Interviewer: How does a nanobody grip a surface where charged side chains sit beside greasy ones and exposed backbone? Our target is gluconokinase from Hyphomicrobiales.

Target sequence: MKQAIIVMGVSGCGKSTVGEELAEQLGVPFMEGDKLHPQSNVDKMAAGQPLNDDDRWPWLDLVGAELHKGYEADGIVVSCSALKKTYRDRLRDACGGPLAFVYLEGSEALLTERMGARTGHFMPLSLLQTQLATLEVPTGEPGVVTVSIAATPEEITENALKGLTAL

Starting nanobody: QVQLAESGGGLVQPGGSLRLSCSASGGISNFDVTGWYRQAPGKQRELVASIFNIPGGYTNYADSVKGRFTISRDNVEKRVYLEMNNLKPEDTAVYYCNADALGRDYWGQGTQVTVSS

This is the structural model for those sequences.
Amino acid sequence: MKQAIIVMGVSGCGKSTVGEELAEQLGVPFMEGDKLHPQSNVDKMAAGQPLNDDDRWPWLDLVGAELHKGYEADGIVVSCSALKKTYRDRLRDACGGPLAFVYLEGSEALLTERMGARTGHFMPLSLLQTQLATLEVPTGEPGVVTVSIAATPEEITENALKGLTAL
Amino acid sequence: QVQLAESGGGLVQPGGSLRLSCSASGGISNFDVTGWYRQAPGKQRELVASIFNIPGGYTNYADSVKGRFTISRDNVEKRVYLEMNNLKPEDTAVYYCNADALGRDYWGQGTQVTVSS
């Protein structure tokens, strides 16, 4: 089956890990959407400056182009935070066909634990809180599979696959 | 299963440089955080540097290595590097690559770095 799939959620929820495993099981390519940022966005983020929507549109168009190319081929899985509905709608329009979203859902407490706090790897809690405040929860939108990360990596991927099949 | 492999260790004079490399096999190469730890004989393993897989990147360093060591990620080669400059005898240790995804830790077998006059 041809499938264009976004794995979405806040930073640290495992988008790339789940996305890579999902792509492996589906026999399709995996791409990290964050690697598609124009250099100007990369520079801005490296300087600690937040992106605005005008910064995001060219990036989202590049992600959408990869989704379209994959949809025309044998399928693709792309990781992308896709935190706002307007971003998701832009990706839907650009894909040129059905686009599925696997939303990785977790509480702030669980996300903090999973970001490696137990081993001394620390990222500022404020970054996570900002991402959660930005998130417009996609559950109920067309093509969305909501998967809790309160499970093992294998269970998360299995639940994503089951949800995708049920669409 | 995911396995991490380190390379680039060796013997170097004080003030010298080394570049450590870490790669993953076993199907997963995209981790939430990757880092380097070290353990000198008779000491506890300590964090040296870490890099998070987030937009713009976020890096963290132990105070003892700031300004001398640089962690980086090559997304094409799927490798994480530790550039170690101005090495001191105190940097002598086994260096371990570590990666974390969805609450699971993965560790390499370690590579020896020896700084000796």
């Amino acid at each position: 089956m041809k499938q264009a799939i976004i794995v979405m959620g806040v930073s640290g929820c495992g988008k790339s890990t789940v996305g890579e495993e999902l792509a492996e099981q589906l026999g399709v390519p995996f791409m990290e959407g964050d690697k598609l940022h124009p250099q100007s966005n990369v520079d801005k983020m490296a300087a600690g400056q937040p992106l605005n929507d005008d910064d995001r549109w060219p990036w989202l168009d590049l992600v959408g182009a990869e989704l379209h190319k994959g949809y025309e081929a044998d399928g693709i899985v792309v990781s992308c935070s896709a935190l706002k509905k307007t971003y998701r709608d832009r990706l839907r329009d650009a894909c040129g066909g059905p686009l599925a979203f696997v939303y990785l859902e977790g509480s702030e407490a669980l996300l903090t634990e999973r970001m490696g706090a137990r081993t001394g790897h620390f990222m500022p809690l404020s970054l996570l809180q900002t991402q959660l405040a930005t998130l417009e929860v996609p559950t109920g939108e067309p093509g969305v599979v909501t998967v809790s990360i309160a499970a093992t990596p294998e269970e998360i991927t299995e639940n994503a696959l089951k949800g995708l099949t049920a669409l | 299963q995911v396995q991490l492999a380190e390379s680039g260790g060796g013997l170097v004079q004080p003030g010298g440089s080394l570049r450590l490399s870490c790669s993953a096999s076993g199907g997963i190469s995209n981790f939430d955080v990757t880092g380097w730890y070290r353990q000198a004989p008779g000491k506890q393993r300590e964090l040296v540097a870490s890099i998070f897989n987030i937009p713009g990147g976020y890096t963290n360093y132990a105070d003892s290595v700031k300004g001398r060591f640089t962690i980086s990620r090559d997304n094409v080669e799927k490798r994480v590097y530790l550039e170690m400059n101005n090495l001191k005898p105190e940097d002598t240790a086994v260096y371990y690559c570590n990666a974390d995804a969805l609450g699971r830790d993965y560790w390499g077998q370690g590579t020896q770095v020896t700084v000796s006059s």

Designer: It has to suit each patch's shape and chemistry. All structures and outcomes here are computed, not measured. Numbering runs sequentially along each chain, without an antibody scheme.

Interviewer: Does changing the binder's Tyr58 to Ser and Asp105 to His hurt binding?

Designer: Yes, predicted binding falls sharply. In the parent sequence, CDR2's Tyr58 rests against target Met123 and Pro124, and CDR3's Asp105 pairs with target Arg118. The variant has no reliable placement, and either loss could be responsible.

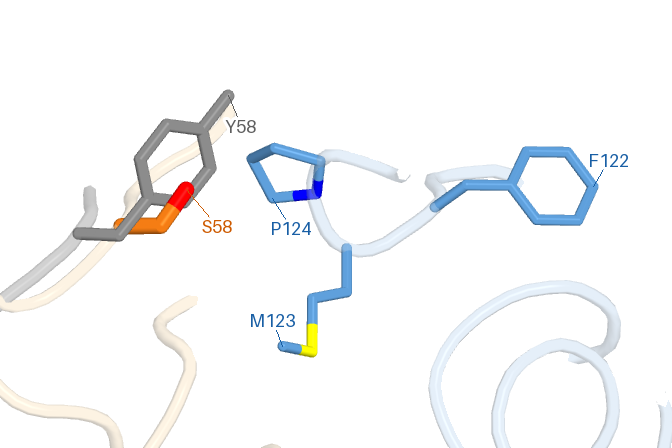
Tyr58 to Ser near target Phe122, Met123 and Pro124, with the old side chain gray, the new orange and target residues blue. Each close-up shows one of several predicted models, with close polar atoms joined by dashes; the text follows the consensus of the predictions, so the two can differ.

Interviewer: Would Asn53 to Glu with Asp100 to Leu help or hurt?

Designer: Help, by prediction, so both stay. CDR2's position 53 trades a hydrogen bond to target Glu32 for a salt bridge with target Lys35, despite Glu32's like charge. CDR3's position 100 gives up its salt bridge with target Arg118 and meets target His121. Neither change can be credited alone.

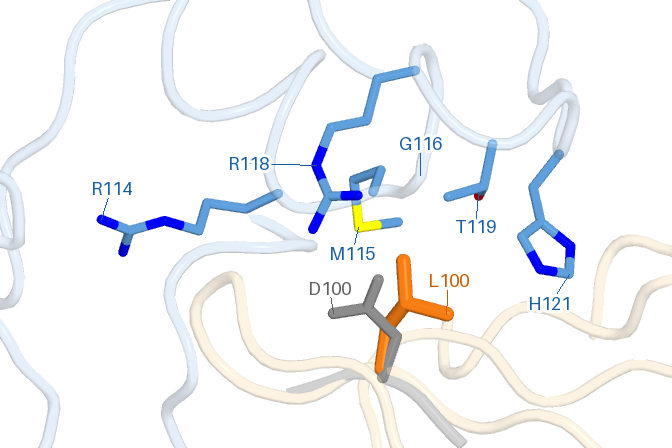
Asp100 to Leu near target Arg118 and His121.

Interviewer: Does the Asp105 to Glu variant retain less affinity than this new parent sequence?

Designer: No, it is predicted to hold more, and it carries forward. Asp105 by now only grazes target Thr119. Glutamate settles against it, so extra reach at the same charge may help. Binder Glu53 also gains a backbone hydrogen bond to target Ser11.

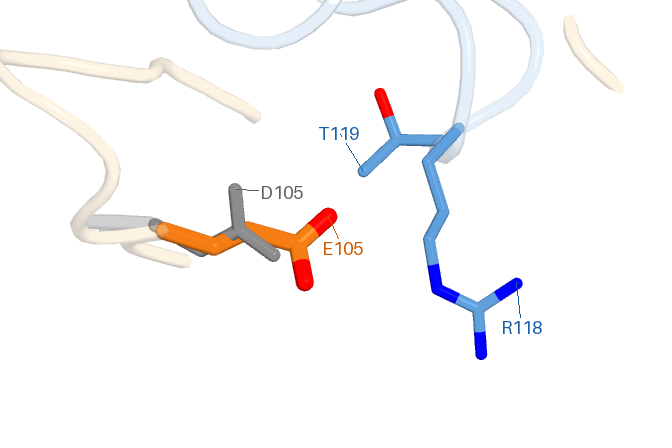
Asp105 to Glu beside target Arg118 and Thr119.

Interviewer: Evaluate Leu102 to Glu against the parent sequence.

Designer: It probably underperforms badly, and the model cannot place it with confidence. This CDR3 leucine nestles among target Gly14, Thr17, Pro153 and Ile156. Burying a charge in that largely nonpolar pocket is presumably costly.

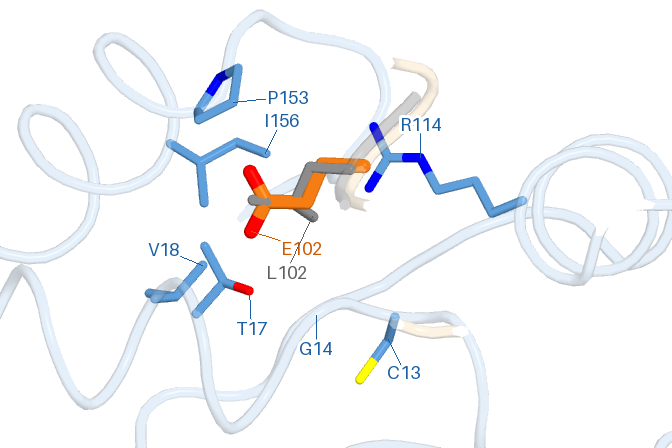
Leu102 to Glu among target Gly14, Thr17, Pro153 and Ile156.

Interviewer: Does Phe52 to Val hurt binding?

Designer: Yes, severely in the prediction. The CDR2 ring spans target Met115, His121, Phe122 and Met123, while valine reaches only Met115. Being hydrophobic seems insufficient without the ring's breadth.

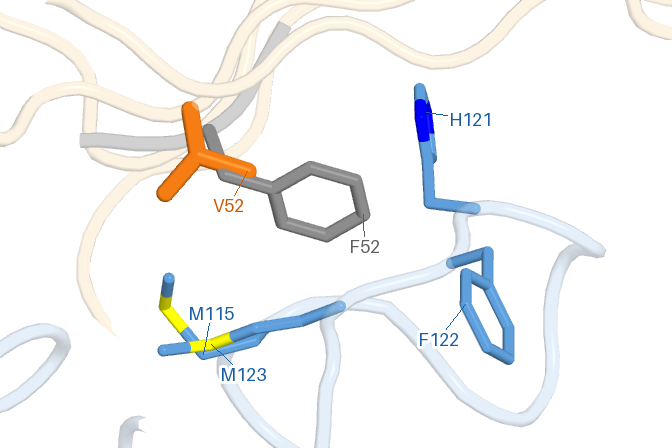
Phe52 to Val facing target Met115, His121, Phe122 and Met123.

Interviewer: Would Ile28 to Glu help or hurt?

Designer: Neither, really: predicted binding is similar, and isoleucine stays. This CDR1 position goes from brushing target Thr17 to hydrogen bonding with it. Binder Ser29 meanwhile loses a hydrogen bond to target Glu20, perhaps cancelling the gain.

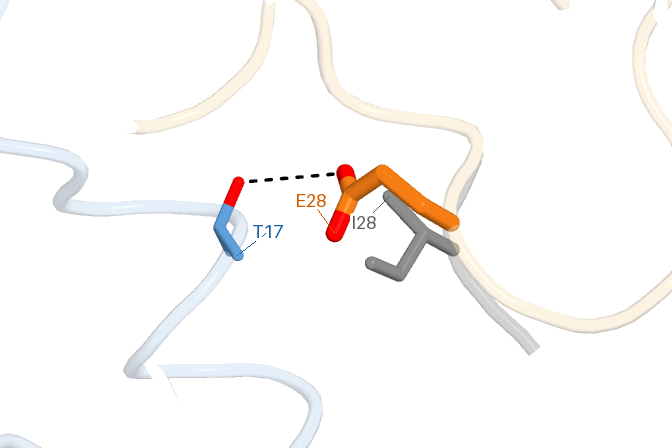
Ile28 to Glu beside target Thr17.

Interviewer: Does a variant with Ile28 to Trp and Leu102 to Trp retain less affinity?

Designer: Yes, far less is predicted. Trp28 finds no lasting partner. Trp102 keeps leucine's contacts and adds others, including target Arg114, but CDR1 loses hydrogen bonds to target Thr17 and Glu20. Bulk may displace the binder, though the two changes aren't separated.

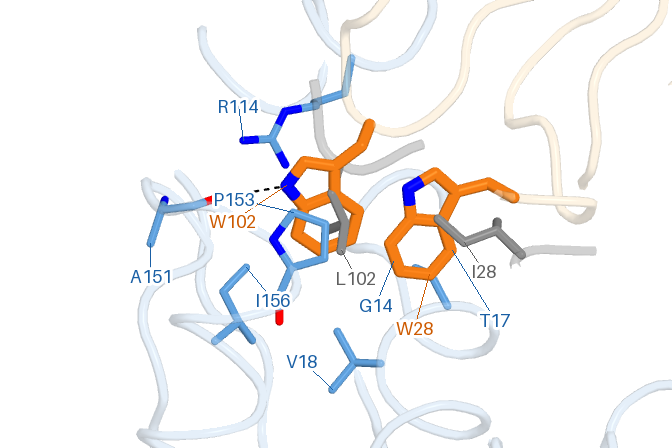
Leu102 to Trp and Ile28 to Trp, with target Thr17, Arg114 and Pro153.

Interviewer: How does Ile54 to Ser compare with the parent sequence?

Designer: It probably underperforms. CDR2's isoleucine lies against target Ser11, Met123 and Leu127, whereas serine only skims Ser11 and Asp34. A small polar group likely leaves the greasy patch uncovered.

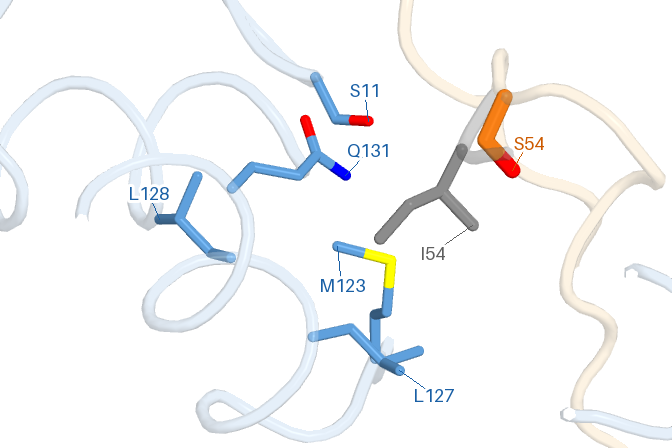
Ile54 to Ser near target Ser11, Met123 and Leu127.

Interviewer: Does Ser29 to Gln with Gly56 to Ala hurt binding?

Designer: Yes, predicted binding drops steeply, leaving no trustworthy arrangement. CDR1's Ser29 hydrogen bonds to target Glu20, and CDR2's Gly56 just brushes target Met45. Glutamine may be too long, or alanine may strain the loop.

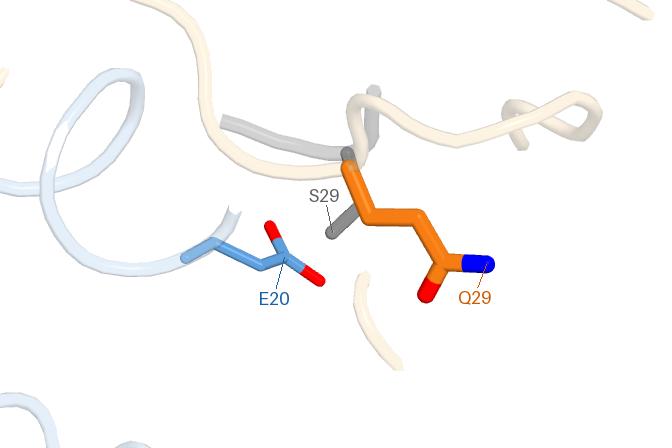
Ser29 to Gln beside target Glu20.

Interviewer: Would Asn30 to Tyr help or hurt?

Designer: It is predicted to help, and joins the parent sequence. This CDR1 position loses its side-chain hydrogen bond to target Glu20 but keeps its backbone bond to target Thr17. The ring lies across target Ser16, Glu20, Phe30 and Glu32, and that broader coverage probably outweighs the loss.

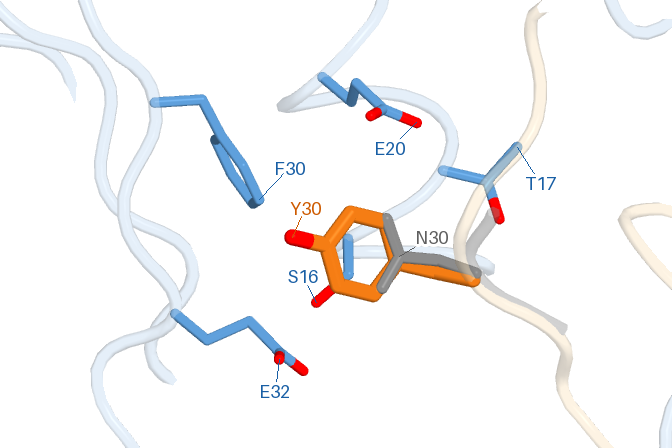
Asn30 to Tyr among target Ser16, Thr17, Glu20, Phe30 and Glu32.

Interviewer: Does the Gly56 to Lys variant retain less affinity?

Designer: Yes, much less is expected, and its placement is uncertain. Glycine's faint contact with target Met45 doesn't explain that. Since the alanine-bearing variant also suffers, the loop may need glycine's flexibility or smallness.

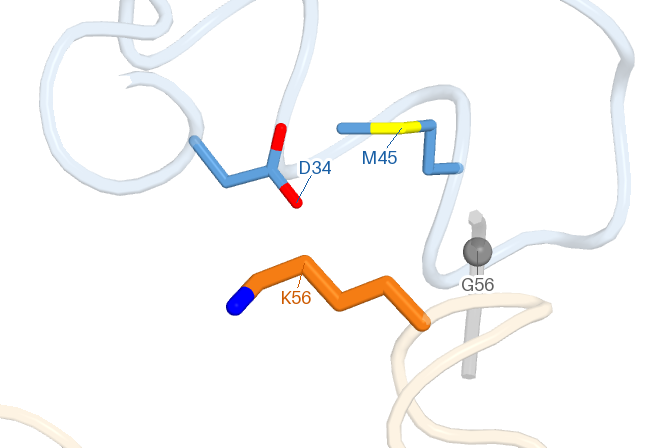
Gly56 to Lys, overlaid on the parent's pose, near target Asp34 and Met45.

Interviewer: Evaluate Gly27 to Leu.

Designer: It probably underperforms the parent sequence. Either residue at this CDR1 position scarcely reaches target Glu20. Binder Leu102 shifts from target Val18 toward Ile156, but the contacts offer no clear cause.

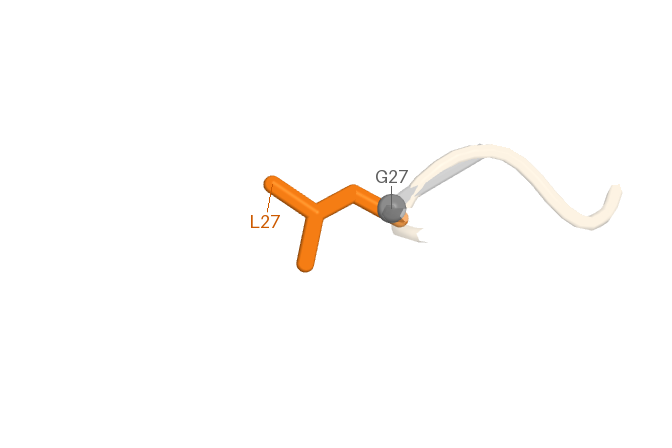
Gly27 to Leu, with no target residue close enough to draw.

Interviewer: Does Ile54 to Phe hurt binding?

Designer: Yes, the model says so. The ring adds target Met115, Pro124, Leu128 and Gln131 but loses Met123, and binder Glu105 leaves target Thr119. With serine also worse, isoleucine's intermediate size and branched shape seem to fit best.

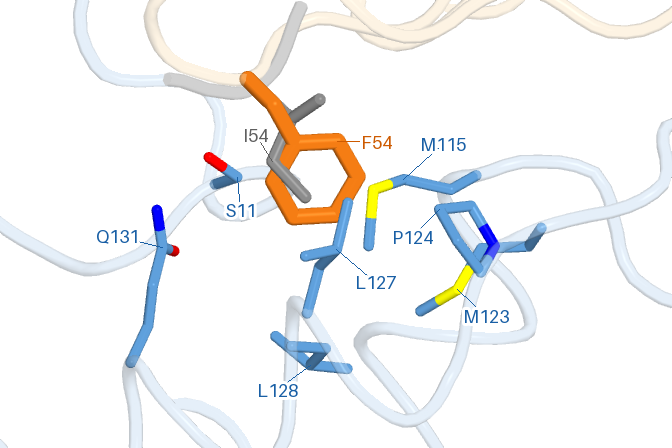
Ile54 to Phe near target Met115, Met123, Leu127 and Gln131.

Interviewer: Would Leu102 to Tyr help or hurt?

Designer: Hurt, and predicted binding suffers greatly. Tyrosine hydrogen bonds to the backbone of target Ile149 but abandons target Thr17 and Val18, while binder Ser29 loses its bonds to target Glu20. Taken with glutamate and tryptophan, this suggests a pocket suited to a compact, nonpolar side chain.

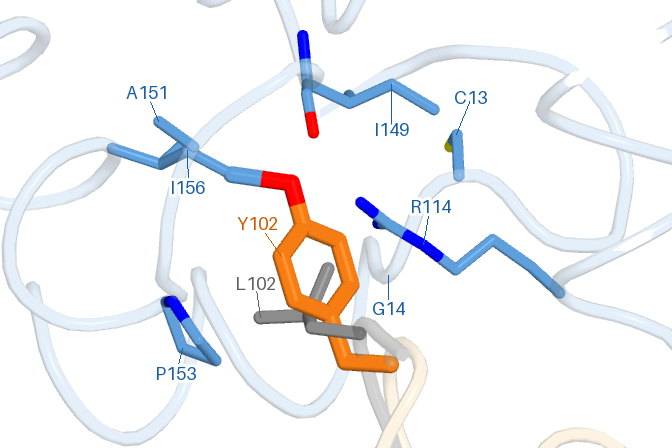
Leu102 to Tyr among target Gly14, Arg114, Ile149 and Pro153.

Interviewer: Does a variant with Tyr30 to Ser and Leu100 to Arg retain less affinity?

Designer: Yes, less is predicted. Ser30 hydrogen bonds to target Glu20 and Glu32 but no longer reaches target Phe30. Arg100 bonds to the backbone of target Arg114, where leucine makes only light contact. The new bonds apparently don't compensate, though either change could be the cause.

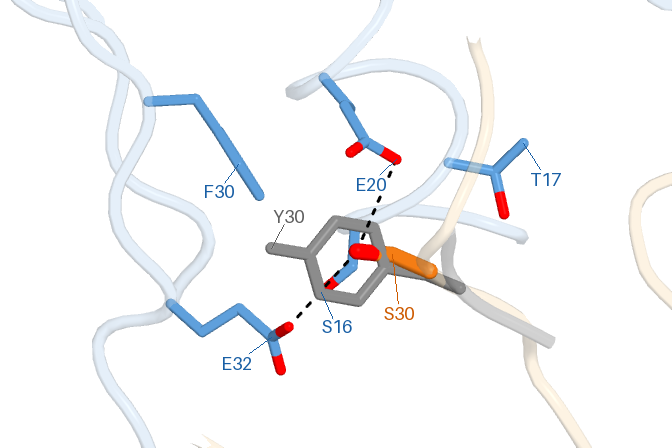
Tyr30 to Ser near target Glu20, Phe30 and Glu32.

Interviewer: How does Tyr30 to Gly compare?

Designer: It probably underperforms the parent sequence. The backbone bond to target Thr17 survives, but all the ring's contacts vanish. That supports the idea that tyrosine contributes through the surface it covers.

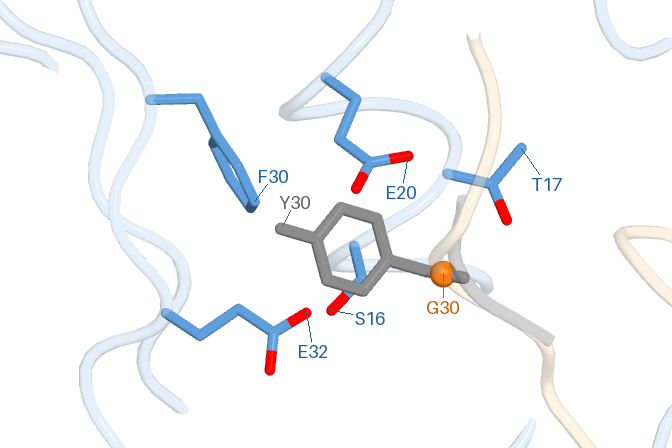
Tyr30 to Gly near target Ser16, Thr17, Glu20, Phe30 and Glu32.

Interviewer: Does Leu100 to Tyr hurt binding?

Designer: Yes, modelled binding weakens. Tyrosine presses on target Gly116, Thr119 and His121, which leucine merely grazes, and hydrogen bonds to Thr119. Binder Glu105 loses its own contact with Thr119, so the larger residue may crowd it out.

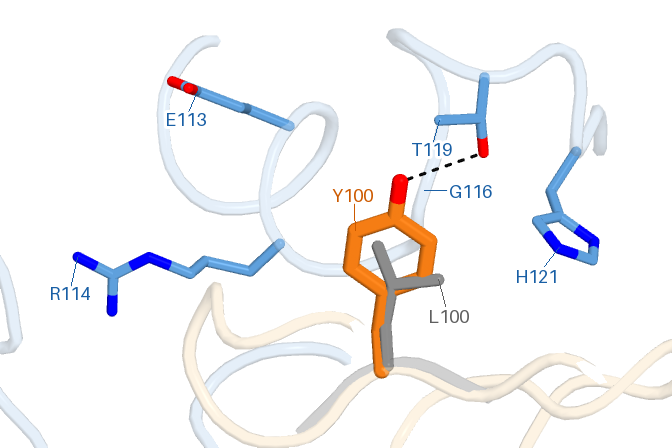
Leu100 to Tyr near target Gly116, Thr119 and His121.

Interviewer: Which design comes out best overall?

Designer: The one carrying Asn30 to Tyr, Asn53 to Glu, Asp100 to Leu and Asp105 to Glu. Its interface is confidently modelled, and its predicted binding is far better than the start's.

Final sequence: QVQLAESGGGLVQPGGSLRLSCSASGGISYFDVTGWYRQAPGKQRELVASIFEIPGGYTNYADSVKGRFTISRDNVEKRVYLEMNNLKPEDTAVYYCNALALGREYWGQGTQVTVSS

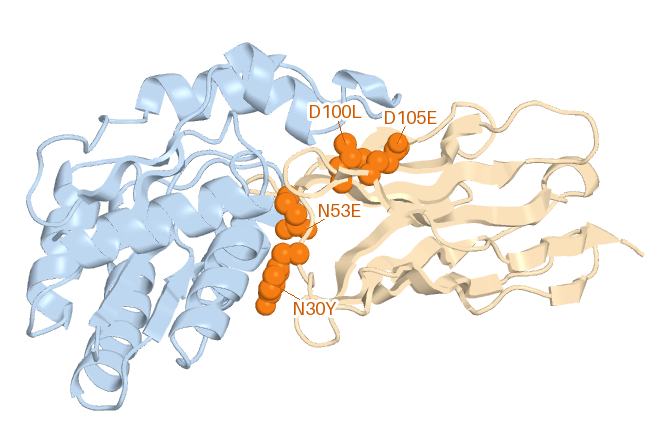
The final complex, target pale blue and binder pale orange, with changed side chains as orange spheres.

Interviewer: So what does this target want from a binder?

Designer: The predictions favor well-fitted packing. That means binder Phe52 across the target's Met115 and His121 to Met123, Ile54 against its Met123 and Leu127, Tyr30 over its Ser16 and Phe30, and Leu102 between its Thr17 and Pro153. They also favor binder Glu105, long enough to reach target Thr119. Binder Glu53 and Leu100 are supported only as a pair, and Tyr58 and Ser29 seem worth keeping, though neither is changed alone.

On the binder, the predictions argue against charge or large rings at 102, shrinking 30 or 52, making 54 much smaller or bulkier, enlarging 100, and replacing Gly27 or Gly56. An extra contact or hydrogen bond seems to offer little when it costs existing ones.